Mutations in an antibody Fv directed at a HicB-like antitoxin domain

Target, a HicB-like antitoxin domain-containing protein from Companilactobacillus mishanensis: MKAVYPVTMIKCDRDYSPYYINIPDFDFSFHAENIVDAMETARQNICKRIMKLNREGKVIPKSNSIIPTTYQSDIITLIDIDTDKYLNLPEKKRFKVMF

Starting antibody Fv: VH: QVQLQQSGPGLVKPSGTLSLTCAVSGASITGGFEWSWVRQSPGRGLEWIGGIAPSGRAYYSPSLKSRVTMSVDQPKNQFSLHLTSVTAADTAVYYCARLDIPEDYWGQGTLVTVSS VL: DIQLTQSPSSLSVSVGDRVTITCRASQAIRNFLAWYQQKPGKAPKLLLYAASKLQSGVPSRFSGSGSGTDFTLTISSLQPEDFATYYCQHYLGLPFFGGGTKVEIK

The site spans strand residues I10, Y20 and D27 to A32, the loop from C12 to P18, and the helical residues T41, N45 and R49. Target residues carry no prefix, while H: and L: mark the binder's heavy and light chains, each numbered sequentially. All structures and binding effects described here are computed, and none is a laboratory measurement.

In the starting design, the heavy chain forms salt bridges from H:E34 to R14, H:R57 to E33 and H:E103 to R49. The light chain covers I10 and Y20, mainly with L:F32, L:Y91 and L:L92. Each variant is built on the working design, the best one so far, and is compared with it.

H:G32->R is a predicted setback. The glycine in CDR-H1 only grazes T41 and F95, whereas arginine forms a salt bridge with D37 and a hydrogen bond to T41. It also brings positive charge close to R94. The binder moves, losing the contacts of H:F33 with N45 and H:P102 with D27, along with the backbone hydrogen bond from H:L92's light-chain position, L:L92, to H31. The new polar contacts apparently do not repay the repulsion and displacement, and glycine stays.

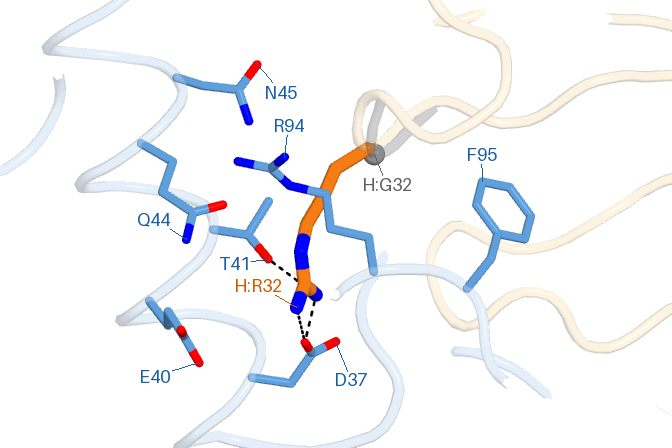
H:G32->R near D37, T41 and R94, with the old side chain in gray, the new one in orange and target residues in blue. Only one of the repeated predictions is pictured each time, with dashes for its possible hydrogen bonds; the text goes by what most predictions agree on, which may be fewer bonds.

When H:P54->K + L:Y49->G is modeled, the complex is destabilized. Lysine replaces a proline in CDR-H2 that lightly touches S17 and H31, and it bonds to D37 and T41. Glycine at framework position L:49 gives up both the hydrogen bond and the packing that tyrosine offers D27. The binder again moves, and H:F33 leaves N45. The two effects cannot be separated, and neither mutation is kept.

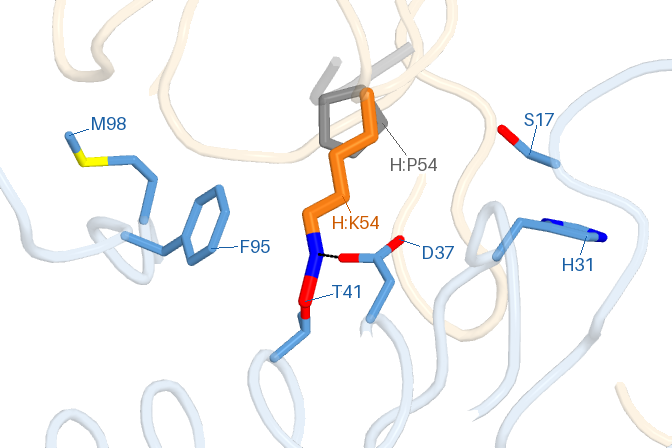
H:P54->K with target residues S17, H31, D37 and T41.

L:Y49->F appears unfavorable to predicted binding. The ring still rests against D27, but without a hydroxyl it cannot donate a hydrogen bond to the carboxylate. The backbone hydrogen bonds of L:L92 to H31 and L:G93 to R14 also disappear. Because this mutation stands alone, it suggests that the tyrosine hydroxyl helps hold the light chain in place. Tyrosine is retained.

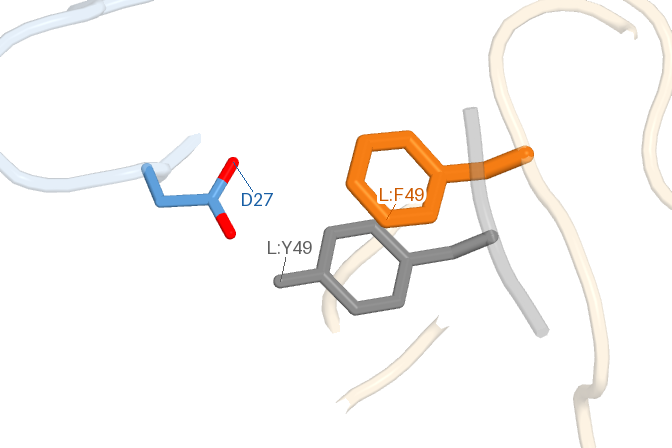
L:Y49->F beside target residue D27.

H:P54->L + L:L92->D is classed as strongly affinity-reducing in the prediction. Leucine at H:54 makes only glancing contact with H31 and T41. In CDR-L3, the original leucine lies against I10, C12 and Y20 and bonds through its backbone to H31. Aspartate trades all of this for a backbone hydrogen bond with D13, and the binder repositions. Placing a carboxylate at a largely nonpolar patch is a likely cost, although the loss of proline may contribute. The pair is discarded.

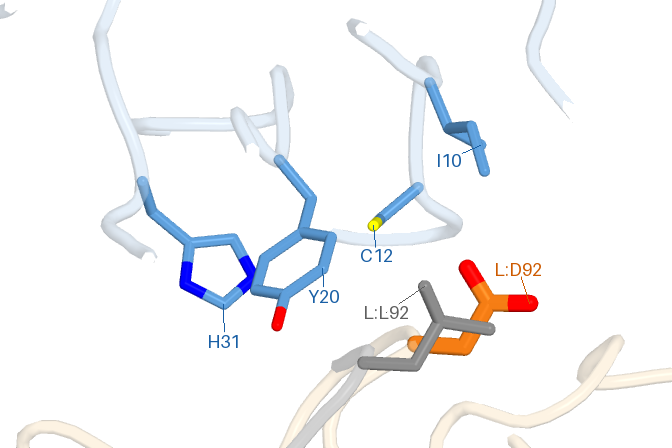
L:L92->D with target residues I10, C12, Y20 and H31.

The next variant is H:F33->S + H:S55->T. It is expected to hurt binding. The phenylalanine in CDR-H1 rests against N45, while the much smaller serine only brushes F30 and H31. Threonine at H:55 gains some packing with M98, but the binder shifts and L:L92 loses its hold on I10 and H31. Removing the aromatic ring plausibly outweighs the added methyl group, and neither change is adopted.

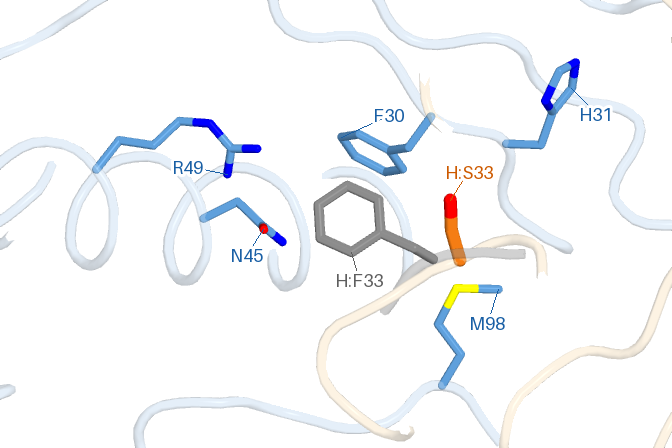
H:F33->S with target residues F30, H31 and N45.

For H:G56->V + L:Y49->E, the computed verdict is detrimental. Valine makes no lasting contact where glycine grazed M98. Glutamate replaces the hydrogen bond to D27 with a nearby like charge, which should repel it. In the altered pose, H:F33 separates from N45, H:R57 separates from Y16, and L:R30 moves from Y71 to Q72. The result fits a need for tyrosine at L:49, though valine may share the blame. The starting design remains the working design.

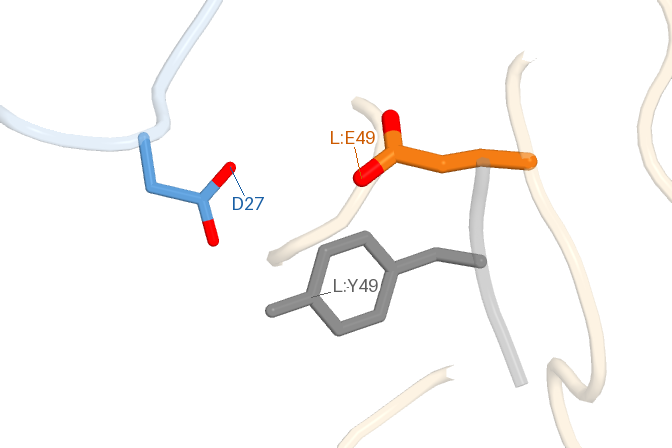
L:Y49->E beside target residue D27.

H:Y59->S + L:G93->S is a predicted improvement. The tyrosine in CDR-H2 hydrogen bonds to R14 and lies against Y16, and its serine replacement has no stable contact in this model. At L:93, serine preserves the backbone hydrogen bond that glycine makes to R14. These contacts do not explain the gain. Serine may make CDR-L3 less flexible than glycine does, but neither mutation is tested alone. Both enter the working design.

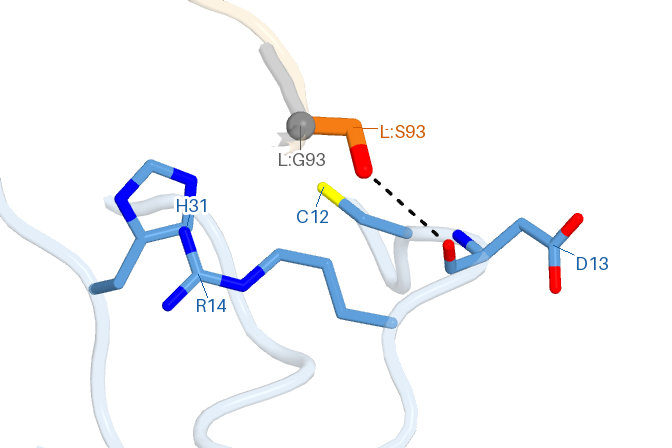
L:G93->S with target residues C12, D13, R14 and H31.

When L:R30->F + L:S93->R is modeled, the complex is greatly destabilized. Phenylalanine in CDR-L1 keeps contact with I10 and exchanges Y71 for Q72, but cannot reproduce the arginine's salt bridge with D74. Arginine at L:93 lies along C12 and D13 and bonds to the D13 backbone, while the bond to R14 is lost. The binder moves and L:L92 comes away from I10. A long side chain at L:93 may disturb the fit of the loop, although the pair does not isolate it. Both mutations are dropped.

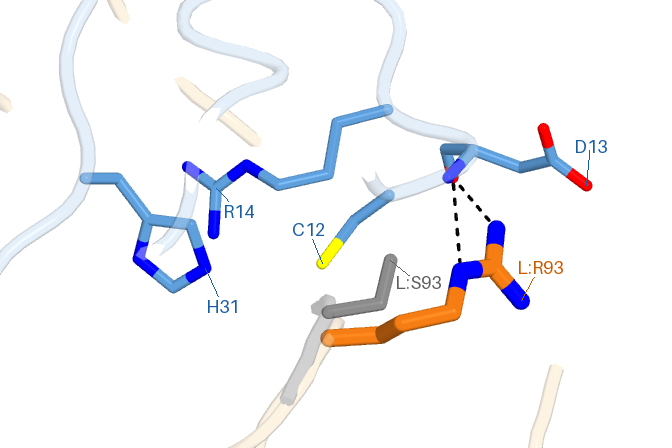
L:S93->R with target residues C12, D13, R14 and H31.

In the model, H:E103->V + L:Y49->K seems unfavorable to binding. Valine in CDR-H3 removes the salt bridge with R49. Lysine could in principle pair with D27, yet it settles on no target residue. The binder rearranges, carrying H:F33 from F28, F30 and N45 over to Y16, S17 and H31. Losing two polar anchors together probably explains the movement, and the working design is unchanged.

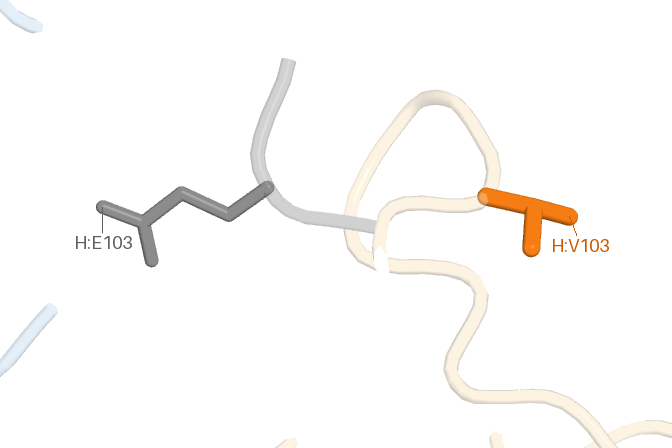
H:E103->V with the old binder laid onto the new pose, where no target residue is close enough to be drawn.

H:S28->D + H:D100->T is classed as affinity-enhancing in the prediction. Position H:28 has no persistent target contact with either side chain. In CDR-H3, the aspartate at H:100 only skims S29 and F30, whereas threonine sits against F28. An uncharged side chain with a methyl group should suit this aromatic surface better than a carboxylate. CDR-H2 also engages more closely, with H:A53 and H:S55 reaching E33 and H:R57 bonding to the D15 backbone. Threonine is the more evident candidate, but the gain belongs to the pair, and both are carried forward.

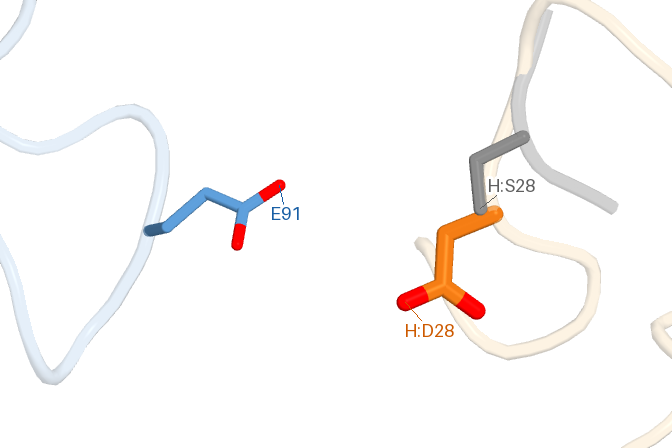
H:S28->D with target residue E91.

The next variant is L:F32->W + L:L92->N. It is predicted to weaken binding. Tryptophan in CDR-L1 keeps the phenylalanine's contacts with I10 and Y20 and extends to C12. Asparagine, however, retains only a faint touch on C12, losing the leucine's packing with I10 and its backbone bond to H31. L:L94 also leaves R14. As with aspartate earlier, a polar residue at L:92 seems a poor match for this patch, though a second mutation is present in both cases. The pair is not kept.

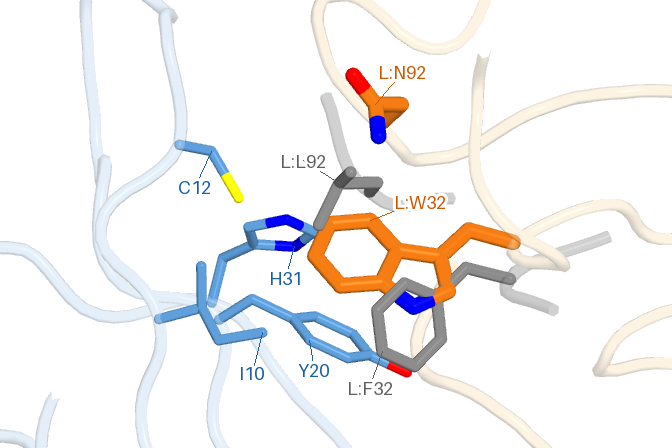
L:F32->W + L:L92->N with target residues I10, C12, Y20 and H31.

For H:S59->Y + L:R30->G, the computed verdict is inconsequential. In the current working design, H:S59 hydrogen bonds to D15 and touches Y16. The restored tyrosine lies against both and bonds to their backbones, and H:E34 gains a hydrogen bond to S17. Glycine at L:30 gives up I10, Y71 and the salt bridge with D74. Gains and losses may cancel, or both positions may simply be tolerant. The working design stays as it is.

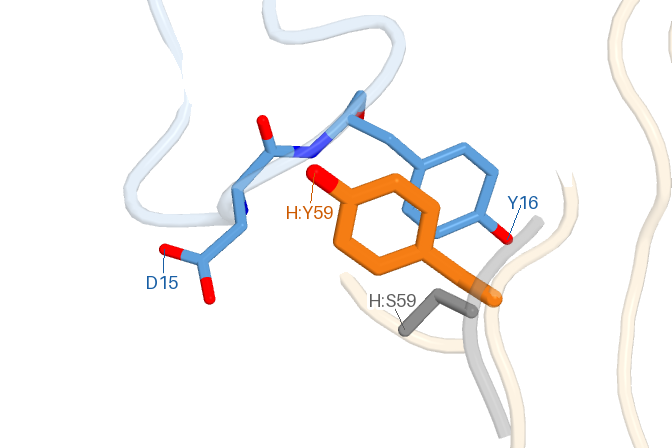
H:S59->Y with target residues D15 and Y16.

H:R57->K + L:Y91->F is predicted to be a neutral change. Lysine, like arginine, bonds to the D15 backbone and runs alongside Y16. Phenylalanine in CDR-L3 preserves the ring contact with Y20, suggesting that this hydroxyl matters little. H:T100 gains contact with F30, while H:I101 loses its backbone bond to S29. These conservative substitutions maintain their local contacts and are not adopted.

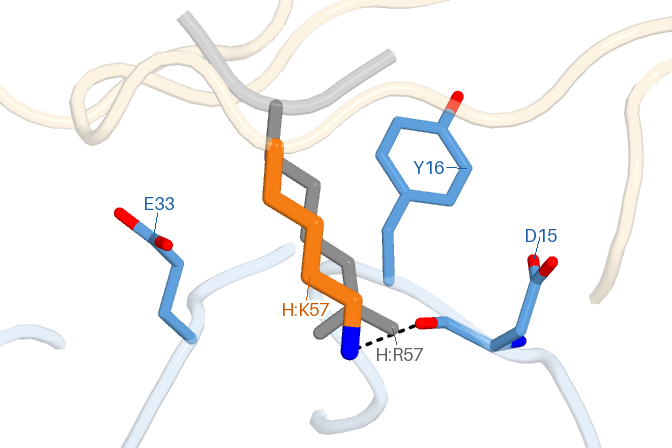
H:R57->K with target residues D15, Y16 and E33.

When H:R57->W is modeled, the stability of the complex is essentially unaffected. Tryptophan also hydrogen bonds to the D15 backbone and lies against Y16, which gains a further contact from H:W48. Positive charge therefore seems unnecessary here, since arginine, lysine and tryptophan all supply a hydrogen bond donor and enough bulk to meet Y16. Arginine remains.

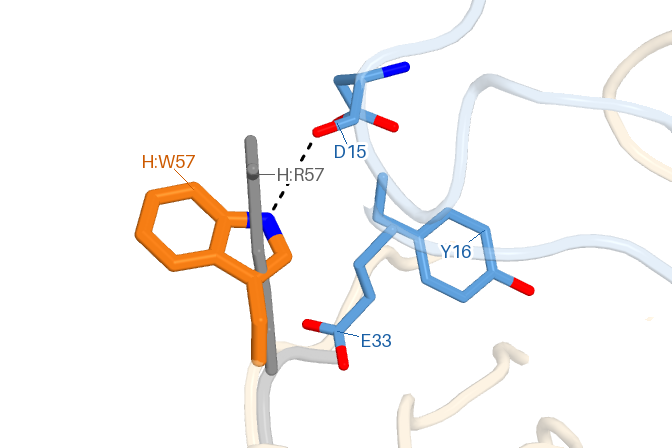
H:R57->W with target residues D15, Y16 and E33.

H:A53->F appears favorable to predicted binding. The alanine in CDR-H2 reaches only E33, while phenylalanine contacts Y16, P18, H31, A32 and E33. The ring probably fills space that the methyl group leaves open between the target's loop and strand. H:G31 gains a backbone hydrogen bond to T41, H:S59 bonds to R14 and H:R57 meets E33. In exchange, H:E34 loses Y16 and H:S55 loses its backbone bond to E33. The gain can be assigned to this single mutation, which joins the working design.

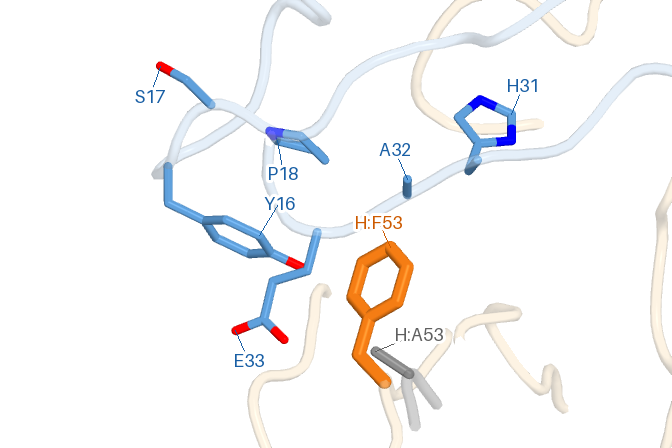
H:A53->F with target residues Y16, P18, H31, A32 and E33.

The best design overall carries H:S28->D + H:A53->F + H:Y59->S + H:D100->T + L:G93->S. It is predicted to bind far better than the starting design, and its interface is modeled with confidence.

Final design: VH: QVQLQQSGPGLVKPSGTLSLTCAVSGADITGGFEWSWVRQSPGRGLEWIGGIFPSGRASYSPSLKSRVTMSVDQPKNQFSLHLTSVTAADTAVYYCARLTIPEDYWGQGTLVTVSS VL: DIQLTQSPSSLSVSVGDRVTITCRASQAIRNFLAWYQQKPGKAPKLLLYAASKLQSGVPSRFSGSGSGTDFTLTISSLQPEDFATYYCQHYLSLPFFGGGTKVEIK

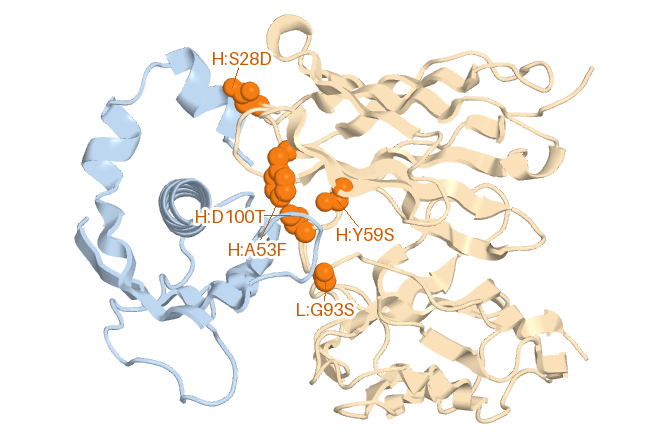
The whole final complex, with the target in pale blue, the binder in pale orange and the side chains that differ from the start as orange spheres.

For this target, the predictions favor nonpolar packing bordered by well-placed polar contacts. The clearest preferences, each shown by a single mutation, are phenylalanine over alanine at H:53 between Y16 and H31, tyrosine over phenylalanine at L:49 beside D27, and glycine over arginine at H:32. Paired mutations support an aromatic ring at H:33 and uncharged threonine at H:100 against F28 and F30, leucine at L:92 against I10 and Y20, and a small residue at L:93 whose backbone bonds to R14. The final model also pairs H:E34 with R14, H:E103 with R49, H:K65 with D15 and L:K53 with D27, and joins the backbones of H:I101 and S29. Position H:57 accepts several large hydrogen bond donors, and L:91 appears to accept either tyrosine or phenylalanine. The predictions argue against polar replacements at L:92, removal of the L:49 hydroxyl, and long basic side chains that reach D37 while the binder slips from its established contacts.